# Study Guide: Reading Substitutions at an Antibody–Target Interface

The target is an antitoxin SocA-like Panacea domain-containing protein from Bacteria.

Target sequence: MTARPIQIAEYILSECKKRWPEQAVSTMKLQKLLYYAQAWSLVWDSTELFEEDFQAWANGPVLPELYQMHRGRYKVDDQWAAAHREASGFPPFIPSTEQGETLDSVIEFYGPRSAQWLSDLTHKEQPWIEARRDCGPLERSNEVITKDSMYEYYDSLA

The binder is an antibody Fv; H: marks its heavy chain and L: its light chain, each numbered sequentially from its first residue.

Starting design: VH: QVQLVQSGAEVKKPGSSVKVSCKASGGSISGYWHSWVRQAPGQGLEWMGGIILAEDWTNYAQKFQGRVTITADESTSTAYMELSSLRSEDTAVYYCARGDGDDDDDDDDDLQGLDIWGQGTTVTVSS VL: QSALTQPASVSASPGQSITISCTGTSSDVDLLEFVSWYQQHPGKAPKLLIFDVNKRPSGVSHRFSGSKSGNTASLTISGLQAEDEADYYCSSDLFWELYVFGTGTKVTVL

Modelled complex:
């Protein structure tokens, strides 16, 4: 059974706090970490973490429903995520062994990077570029970045 | 308590560049949203862009993309805005401003508007 | 063009109340969720009056209040005084994506 984005967000934020307890995670960075978590789950684990699709916003991939939860905040933590998860009635995410290994790798590689570095990286990669093909550089767009587009590109890097 | 002190007035020729500084006294600049806003004579306020240094993140208004560069230096508590390829219509007062909002604590009661403004820097572009 | 439209001018006599509107035009994003209001006297930097729709910073008179209904935010100045004669701007802060000022309103105290 697939999780919900808020359940994965809580897990990622909790793991970031363990590794970097003095650093808050920006809302933009959280969105990018979720993007790469989904991308590498599709490639390494042959399964999605969640059903929701990212949209190709000007500053990189975004989950609109999660955006509505963190709107008005620059930074979030695992307590914020837990509150939203509980309010929505979902249990904590407990990863399988394979999911845990995938998430550890994503957090280790992408977690130390700035939100700007991650955003700039997504702008150079085909899933975002293809979804933005008919947009100006700063034009708003609700175009979906499909799971197939993500799988195709990130599998080519593995 | 925190004050933003901007560099002095400048007169520039068309085609040149200007770099305006904004020094924060009495506090850090790292965790705050620092914006640059300009106002041409008799005109309204126009947002140009902003920076959150701690996130290494900048964003620019579409009108200025490609001509504006916003940077900051934490060691001197100074933000900078550079506007290139100047034209006569770039004649304006340039303000730096910041929100005294969430610094490291996600308290919803923090200020989110631009509550601290520099004195403004007049840039005149004339041939 | 600004996505936030204000009336060009509003005038009233001392002691009266005025309301300045700020109307969003974008269909895809609620530009009015985190509205702020600024006051600017001639030759001076803007001053924050209202943030987050209706919150007032410390030191700002209780005569200034903000509200929002539908696609319009409003600034109300009660008990109008001569020193309230200034330009007023609304703004929207969409965090890391968009920041915009309204078209501005000149308030004249008669």
């Amino acid at each position: 059974m697939t999780a919900r984005p808020i359940q994965i967000a809580e897990y990622i934020l909790s793991e970031c706090k363990k590794r970097w307890p003095e650093q808050a995670v920006s809302t933009m960075k959280l969105q990018k970490l979720l993007y790469y978590a989904q991308a590498w789950s599709l490639v390494w684990d042959s399964t999605e973490l969640f059903e929701e699709d990212f949209q190709a916003w000007a500053n990189g991939p975004v989950l609109p429903e999660l955006y509505q939860m963190h709107r008005g905040r620059y930074k979030v933590d695992d307590q914020w995520a837990a509150a939203h998860r509980e309010a929505s009635g979902f249990p904590p995410f407990i990863p399988s062994t394979e999911q845990g290994e995938t998430l550890d790798s994503v957090i280790e590689f992408y977690g130390p990077r700035s939100a700007q570095w991650l955003s700039d990286l997504t702008h150079k990669e085909q899933p975002w570029i293809e979804a933005r093909r008919d947009c100006g550089p700063l034009e708003r767009s609700n175009e979906v970045i499909t799971k197939d587009s993500m799988y195709e590109y990130y599998d080519s890097l593995a | 308590q925190v004050q933003l002190v901007q560099s002095g007035a400048e007169v520039k020729k068309p085609g040149s560049s200007v770099k305006v500084s904004c020094k924060a006294s009495g506090g850090s600049i790292s965790g705050y949203w620092h914006s640059w806003v300009r106002q041409a004579p008799g005109q309204g306020l126009e947002w140009m862009g902003g920076i959150i240094l701690a996130e290494d993140w900048t964003n620019y208004a579409q009108k200025f993309q490609g001509r504006v560069t916003i940077t900051a230096d934490e060691s001197t508590s100074t933000a900078y805005m550079e506007l290139s390829s100047l034209r006569s219509e770039d004649t304006a007062v340039y303000y730096c401003a910041r929100g005294d909002g969430d610094d490291d604590d996600d308290d919803d009661d923090d200020l989110q508007g631009l509550d601290i403004w520099g004195q403004g820097t007049t840039v005149t572009v004339s041939s | 063009q600004s996505a936030l439209t204000q009336p060009a001018s509003v005038s009233a006599s001392p002691g009266q109340s005025i309301t300045i509107s700020c109307t969003g035009t974008s269909s895809d994003v609620d530009l009015l969720e985190f509205v702020s209001w600024y006051q600017q006297h001639p030759g001076k930097a803007p001053k924050l009056l209202i943030f987050d729709v209706n919150k007032r910073p410390s030191g700002v008179s209780h005569r200034f209040s903000g509200s929002k209904s539908g696609n319009t935010a409003s600034l109300t100045i009660s008990g109008l005084q001569a020193e309230d004669e200034a330009d007023y701007y609304c703004s929207s802060d969409l965090f890391w994506e968009l920041y915009v000022f309204g078209t501005g309103t000149k308030v004249t105290v008669l």

Every structure and every verdict on binding below is computed, by a model judging predicted interfaces; nothing here was measured.

## 1. H:57, in CDR-H2

In the starting design, H:Trp57 packs against target Met28, Asn59 and Gln116. Can you tell whether H:p.Trp57Ser improves the binder's affinity for the target?

Result: No, affinity is predicted to drop, so the starting design remains the best design so far. With Ser57 the model no longer settles on a believable docked arrangement. Probably the small, polar serine cannot replace the broad aromatic surface of tryptophan.

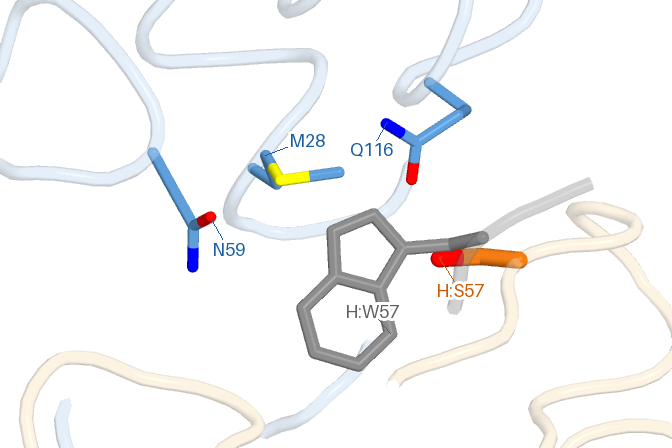
Close-up of H:p.Trp57Ser with target Met28, Asn59 and Gln116; the old side chain is gray, the new one orange and the target's residues blue. Each close-up shows one of several predicted models, with close polar atoms joined by dashes; the discussion ignores those that don't recur across predictions.

## 2. H:106, in CDR-H3, and L:97, in CDR-L3

The backbone of H:Asp106 hydrogen-bonds to target Arg73. L:Glu97 packs on target Trp57 and Arg140 and forms a salt bridge with Arg140. What does H:p.Asp106Leu + L:p.Glu97Asn do to binding?

Result: It is predicted to weaken binding, and the best design so far is unchanged. Neither new residue has a contact that can be trusted, because the docking itself becomes uncertain. Neutral asparagine cannot keep the salt bridge to Arg140, which may contribute, but the pair does not show which substitution matters more.

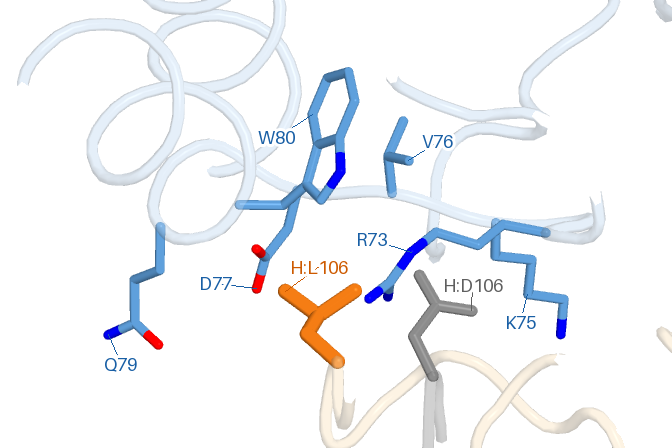
Close-up of H:p.Asp106Leu, with target Arg73, Lys75, Val76, Asp77, Gln79 and Trp80.

## 3. H:57, in CDR-H2, and H:108, in CDR-H3

H:Trp57 again starts out packed on target Met28, Asn59 and Gln116, while H:Asp108 makes only slight contact with target Arg73. Should we worry that H:p.Trp57Ala + H:p.Asp108Ala might wreck binding?

Result: Yes, binding is predicted to worsen, and the best design so far stays in place. Again the model finds no dependable docking. Alanine, like serine in step 1, is far smaller than tryptophan, so lost packing at 57 is a likely factor; the share due to position 108 remains unknown.

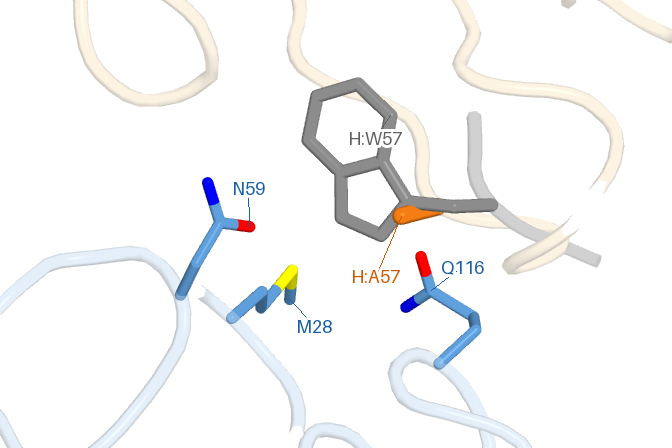
Close-up of H:p.Trp57Ala, with target Met28, Asn59 and Gln116.

## 4. H:106, in CDR-H3, and L:95, in CDR-L3

H:Asp106 offers its backbone hydrogen bond to target Arg73, and L:Phe95 packs on target Tyr74. Does H:p.Asp106Ser + L:p.Phe95Leu make this a better binder?

Result: No, it is predicted to be about the same, and the best design so far is kept. Ser106 has no lasting contact with the target, but Leu95 still packs on Tyr74. Leucine is also bulky and nonpolar, which may be why that contact survives.

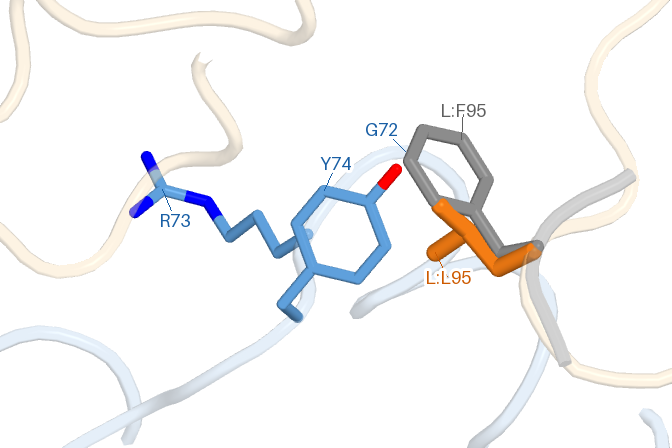
Close-up of L:p.Phe95Leu, with target Gly72, Arg73 and Tyr74.

## 5. L:30, in CDR-L1, and L:95, in CDR-L3

The backbone of L:Asp30 hydrogen-bonds to target Arg71, and L:Phe95 packs on target Tyr74. Does L:p.Asp30Glu + L:p.Phe95Leu affect how the binder binds the target?

Result: It doesn't appear to; predicted binding is about level, and the best design so far carries on. Glu30 keeps the backbone bond and adds a salt bridge with target Arg140, and Leu95 still packs on Tyr74. Meanwhile, L:Glu33 loses its salt bridge with target Arg71. One ion pair gained and another lost may roughly cancel.

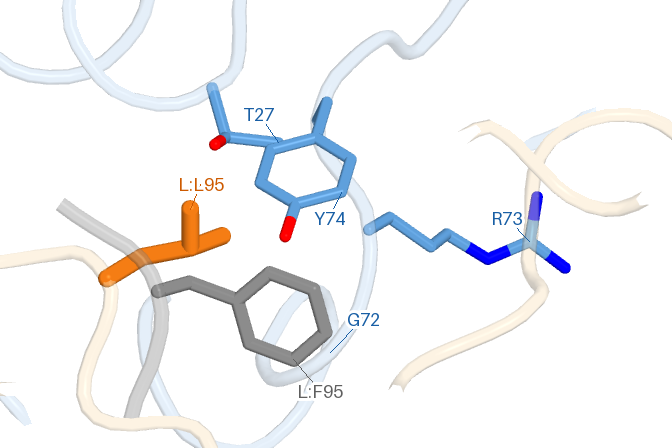
Close-up of L:p.Phe95Leu, with target Thr27, Gly72, Arg73 and Tyr74.

## 6. H:58, in CDR-H2

The backbone of H:Thr58 hydrogen-bonds to target Gln116. Can you tell whether H:p.Thr58Ser improves affinity?

Result: No, affinity is predicted to hold about steady, and the best design so far does not change. Ser58 keeps only a light touch on Gln116. Elsewhere, L:Phe95 now also packs on target Trp57, while L:Glu33 loses its salt bridge with target Arg71. Serine and threonine are both small and carry a hydroxyl, so a muted effect is plausible.

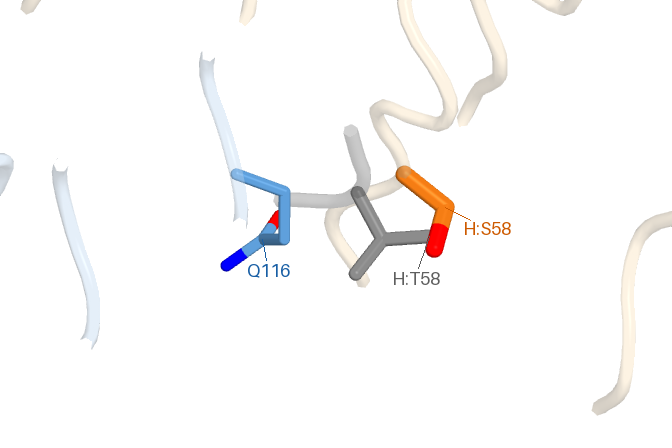
Close-up of H:p.Thr58Ser, with target Gln116.

## 7. H:103 and H:104, in CDR-H3

Neither H:Asp103 nor H:Asp104 has a lasting contact with the target. What does H:p.Asp103Glu + H:p.Asp104Lys do to binding?

Result: Nothing notable; binding is predicted to stay about where it was, and so does the best design so far. Glu103 and Lys104 make no lasting contact either, even though Lys104 reverses a charge. L:Phe95 gains packing on target Trp57 and Arg140. Side chains away from the interface probably have little direct influence on it.

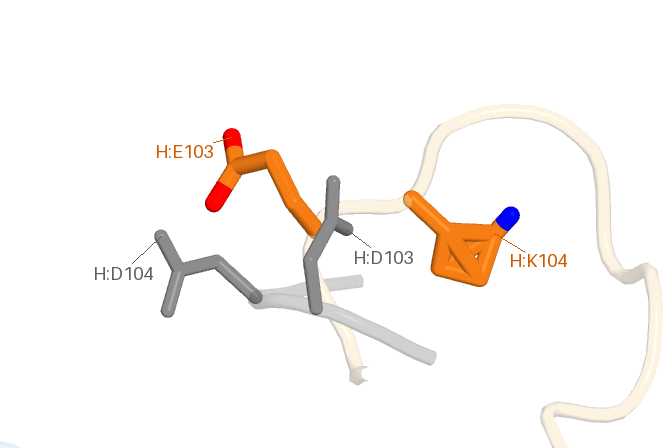
Close-up of H:p.Asp104Lys and H:p.Asp103Glu, the old binder laid onto the new pose, with no target residue close enough to be drawn.

## 8. L:34, in CDR-L1, and L:96, in CDR-L3

L:Phe34 packs on target Arg71 and Gly72. L:Trp96 packs on target Met28, Val62 and Tyr67, and its backbone hydrogen-bonds to target Asn59. Should we worry that L:p.Phe34Asp + L:p.Trp96Phe might wreck binding?

Result: No, it is predicted to enhance binding, and this double mutant becomes the best design so far. Asp34 lightly touches Tyr67 and Arg71, and Phe96 packs on Met28. H:Glu55 gains packing on target Met28 and Ala115, and its side chain hydrogen-bonds to the backbone of Ala115. A negative charge near Arg71 may help, but the two substitutions cannot be credited separately.

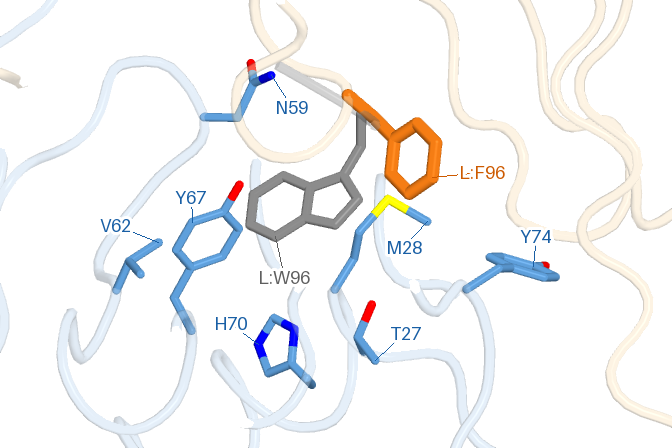
Close-up of L:p.Trp96Phe, with target Thr27, Met28, Asn59, Val62, Tyr67, His70 and Tyr74.

## 9. H:31, in CDR-H1, and L:93, in CDR-L3

In the best design so far, H:Gly31 lightly touches target Tyr74 and L:Asp93 lightly touches target Tyr67. Does H:p.Gly31Phe + L:p.Asp93Leu make this a better binder?

Result: No, a far worse one by prediction, and the best design so far stands. The model cannot place the altered binder with any certainty. Phenylalanine is much bulkier than glycine and may crowd the interface, though L:p.Asp93Leu could be equally responsible.

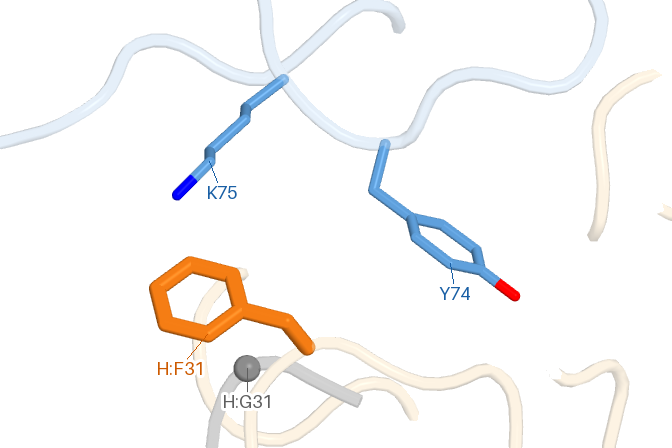
Close-up of H:p.Gly31Phe, with target Tyr74 and Lys75.

## 10. L:94, in CDR-L3

L:Leu94 packs on target Trp57, Tyr67 and Arg140. Does L:p.Leu94Tyr affect how the binder binds the target?

Result: It seems to: binding is predicted to improve, and the tyrosine version becomes the best design so far. Tyr94 packs on Trp57 and Arg140. On the heavy chain, the backbones of Glu55 and Asp110 gain hydrogen bonds to target Ser114 and Tyr74, and Asp56 packs on Ser114; Gln62 loses its packing on target Leu138, and Asp110 its packing on target Arg73. Tyrosine's aromatic ring probably suits Trp57 and Arg140 better than leucine does.

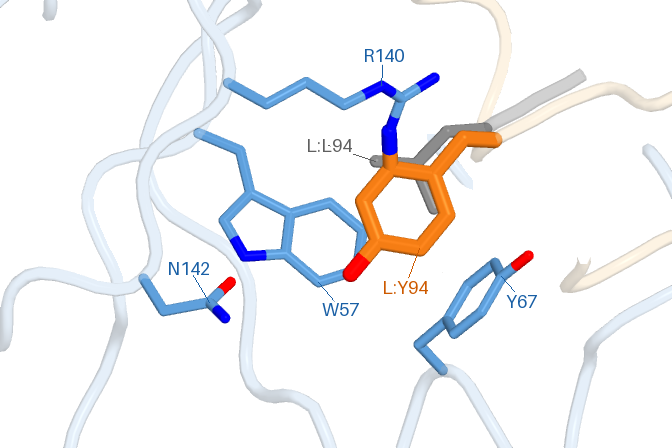
Close-up of L:p.Leu94Tyr, with target Trp57, Tyr67, Arg140 and Asn142.

## 11. L:94 and L:98, in CDR-L3

L:Tyr94 packs on target Trp57 and Arg140; L:Leu98 has no lasting contact. Can you tell whether L:p.Tyr94Trp + L:p.Leu98Pro improves affinity?

Result: No, affinity is predicted to drop, and the best design so far is retained. The whole binder shifts. Trp94 has no lasting contact, and Pro98 only grazes target Ala58, Asn59, Leu138 and Arg140. H:Glu55 loses its bonds to target Ser114 and Ala115, although L:Asp34 gains a salt bridge with target Arg71. Rigid proline may disturb the loop, but this pair cannot prove it.

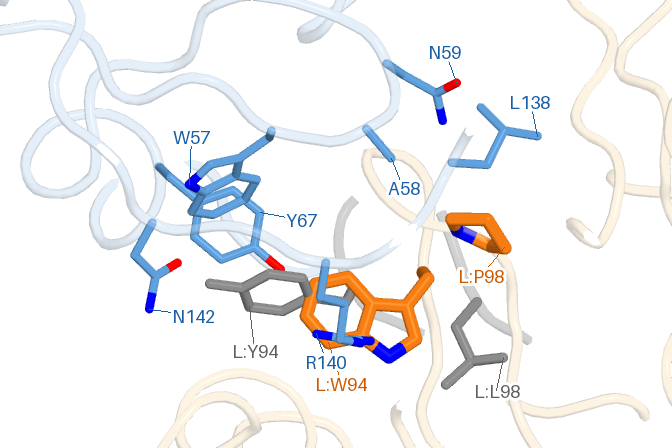
Close-up of L:p.Tyr94Trp and L:p.Leu98Pro, with target Trp57, Ala58, Asn59, Tyr67, Leu138, Arg140 and Asn142.

## 12. H:32, in CDR-H1, and L:34, in CDR-L1

H:Tyr32 lightly touches target Tyr74 and Lys75, and L:Asp34 packs on target Arg71. What does H:p.Tyr32His + L:p.Asp34Thr do to binding?

Result: Nothing notable; predicted binding is about the same, and the best design so far remains. His32 has no lasting contact, but Thr34 still packs on Arg71. H:Gln62 regains target Leu138, while H:Glu55, Asp56 and Asp110 lose contacts with target Ser114 or Tyr74. Threonine is also small and polar, which may explain why position 34 tolerates it.

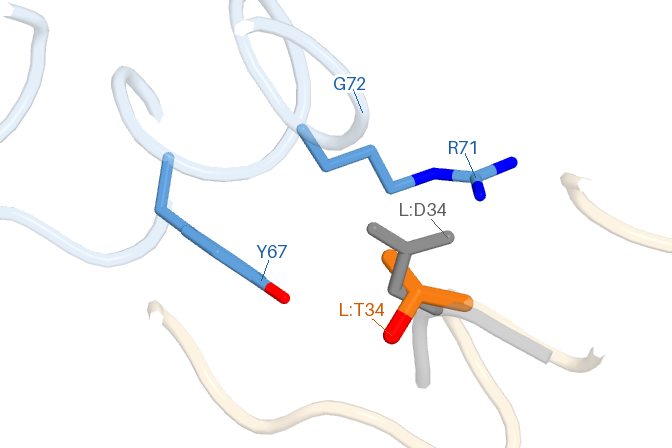
Close-up of L:p.Asp34Thr, with target Tyr67, Arg71 and Gly72.

## 13. L:95, in CDR-L3

In the best design so far, L:Phe95 packs on target Thr27, Met28, Gln31, Trp57, Val62, Tyr67 and His70. Should we worry that L:p.Phe95Gly might wreck binding?

Result: Yes, binding is predicted to worsen greatly, and the best design so far is untouched. The docking can no longer be modelled with confidence. Glycine has no side chain to fill the space phenylalanine occupied, and here no second substitution shares the blame.

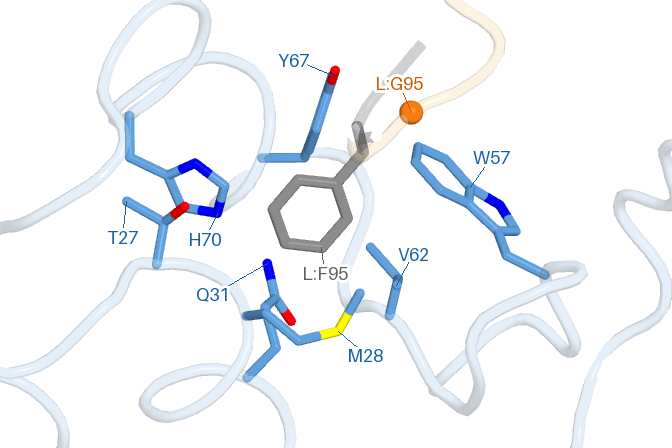
Close-up of L:p.Phe95Gly, with target Thr27, Met28, Gln31, Trp57, Val62, Tyr67 and His70.

## 14. H:56, in CDR-H2, and L:34, in CDR-L1

H:Asp56 packs on target Ser114, and L:Asp34 on target Arg71. Does H:p.Asp56Trp + L:p.Asp34Glu make this a better binder?

Result: No, a far worse one by prediction, so the best design so far holds. Trp56 only lightly touches Ser114 and Gln116, and Glu34 hydrogen-bonds to target Tyr67. H:Asp110 and H:Gln112 lose backbone hydrogen bonds to target Tyr74 and Gly72. Bulky tryptophan may fit poorly beside Ser114, but the two effects are not separated.

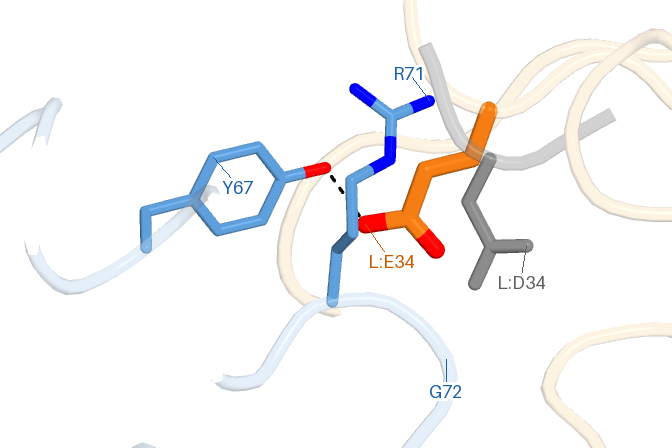
Close-up of L:p.Asp34Glu, with target Tyr67, Arg71 and Gly72.

## 15. H:108 and H:112, in CDR-H3

H:Asp108 forms a salt bridge with target Arg73. H:Gln112 packs on target Gly72 and Arg73 and shares a backbone-to-backbone hydrogen bond with Gly72. Does H:p.Asp108Tyr + H:p.Gln112Met affect how the binder binds the target?

Result: It seems to: binding is predicted to improve, and this version becomes the best design so far. Tyr108 has no lasting contact, so the salt bridge is gone. Met112 keeps all of glutamine's contacts and also packs on target Tyr74. Methionine's nonpolar side chain may suit that aromatic neighbor, though the pair was only tried together.

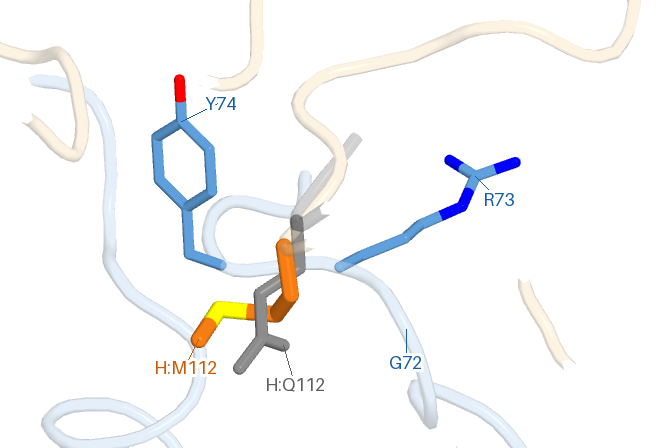
Close-up of H:p.Gln112Met, with target Gly72, Arg73 and Tyr74.

## 16. L:31, in CDR-L1, and L:94, in CDR-L3

L:Leu31 lightly touches target Arg140, and L:Tyr94 packs on target Trp57, Tyr67 and Arg140. Can you tell whether L:p.Leu31Phe + L:p.Tyr94Gln improves affinity?

Result: No, affinity is predicted to drop sharply, and the best design so far is kept. The backbone of Phe31 gains a hydrogen bond to Arg140, and Gln94 still packs on Trp57 and Arg140. H:Glu55 gains contacts with target Tyr74, but H:Trp33 loses its own there, and H:Gly31 loses its backbone bond to target Lys75. Losing the aromatic ring at 94 may hurt, though Phe31 could share the blame.

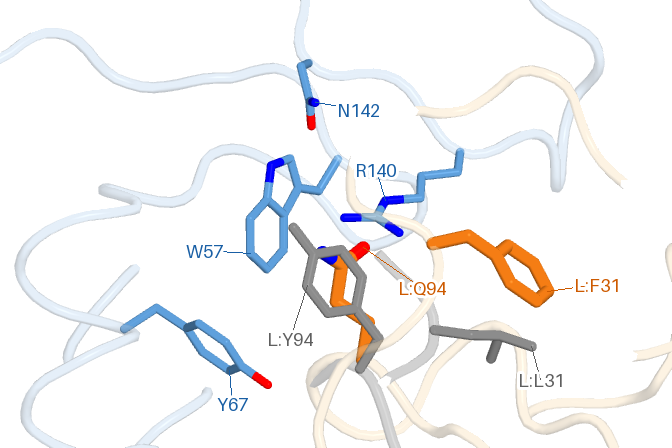
Close-up of L:p.Tyr94Gln and L:p.Leu31Phe, with target Trp57, Tyr67, Arg140 and Asn142.

## 17. L:30, in CDR-L1, and L:95, in CDR-L3

L:Asp30 lightly touches target Arg140 and Asn142, while L:Phe95 packs on target Thr27, Met28, Gln31, Trp57, Val62, Tyr67 and His70. What does L:p.Asp30Tyr + L:p.Phe95Thr do to binding?

Result: It is predicted to weaken binding greatly, and the best design so far stays. Tyr30 packs on target Trp57, Pro64 and Asn142, but Thr95 reaches only Trp57 and Tyr67. H:Glu55 also loses target Ala115. Small threonine probably fills the space around position 95 poorly, although Tyr30 may contribute.

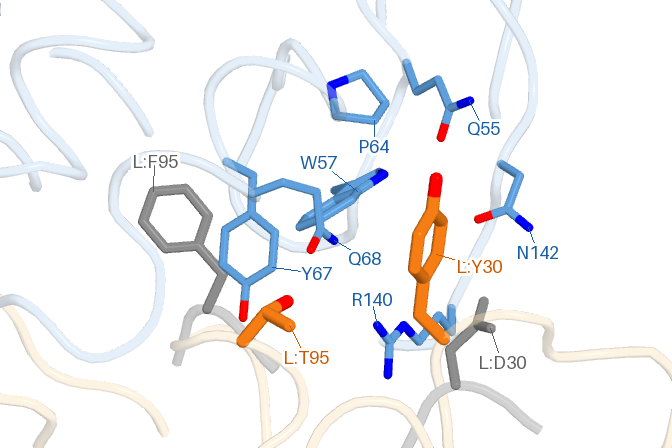
Close-up of L:p.Phe95Thr and L:p.Asp30Tyr, with target Gln55, Trp57, Pro64, Tyr67, Gln68, Arg140 and Asn142.

## The overall best

The best design overall is the one from step 15. It carries L:p.Phe34Asp + L:p.Trp96Phe + L:p.Leu94Tyr + H:p.Asp108Tyr + H:p.Gln112Met, and is predicted to bind far better than the starting design.

Final design: VH: QVQLVQSGAEVKKPGSSVKVSCKASGGSISGYWHSWVRQAPGQGLEWMGGIILAEDWTNYAQKFQGRVTITADESTSTAYMELSSLRSEDTAVYYCARGDGDDDDDDYDDLMGLDIWGQGTTVTVSS VL: QSALTQPASVSASPGQSITISCTGTSSDVDLLEDVSWYQQHPGKAPKLLIFDVNKRPSGVSHRFSGSKSGNTASLTISGLQAEDEADYYCSSDYFFELYVFGTGTKVTVL

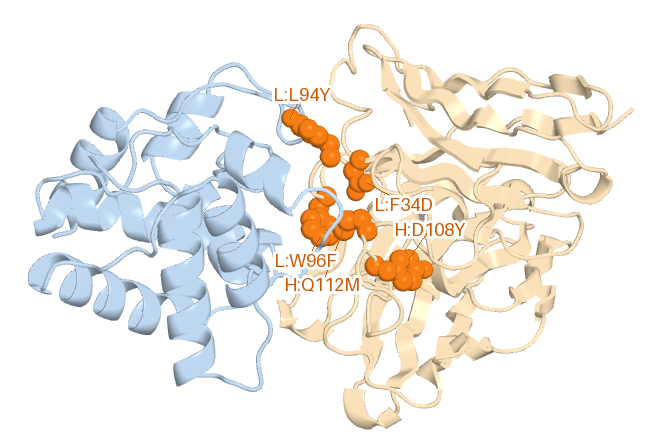
The whole final complex, target pale blue and binder pale orange, with the side chains that differ from the start as orange spheres.

## What this target wants from a binder

The predictions favor a large aromatic side chain at L:95, set among target Thr27, Met28, Gln31, Trp57, Val62, Tyr67 and His70. Glycine alone is heavily penalized there, and threonine fares badly in a pair. Leucine passes only in the starting design, where the residue packs on Tyr74 instead.

They also favor tryptophan at H:57, against target Met28, Asn59, Gln116 and Ser119; serine alone is worse. At L:94, tyrosine beats leucine beside target Trp57 and Arg140, while tryptophan and glutamine appear only in losing pairs. Phenylalanine at L:96 and methionine at H:112 arrive in winning pairs, so their individual value is unproven.

Near target Arg71, a small polar residue at L:34 looks suitable: aspartate arrives in a winning pair and threonine holds level in another. Acidic L:Glu33 and L:Asp52 form salt bridges with Arg71 in the final model, as H:Asp110 does with target Lys75, but none of the three was varied. Not every salt bridge is essential, since the one from H:Asp108 to Arg73 disappears in a winning pair.

What to avoid, on these predictions, is shrinking H:57 or L:95. Be cautious, too, about adding bulk at H:31 or H:56 and about proline at L:98, since each occurs only in a losing pair.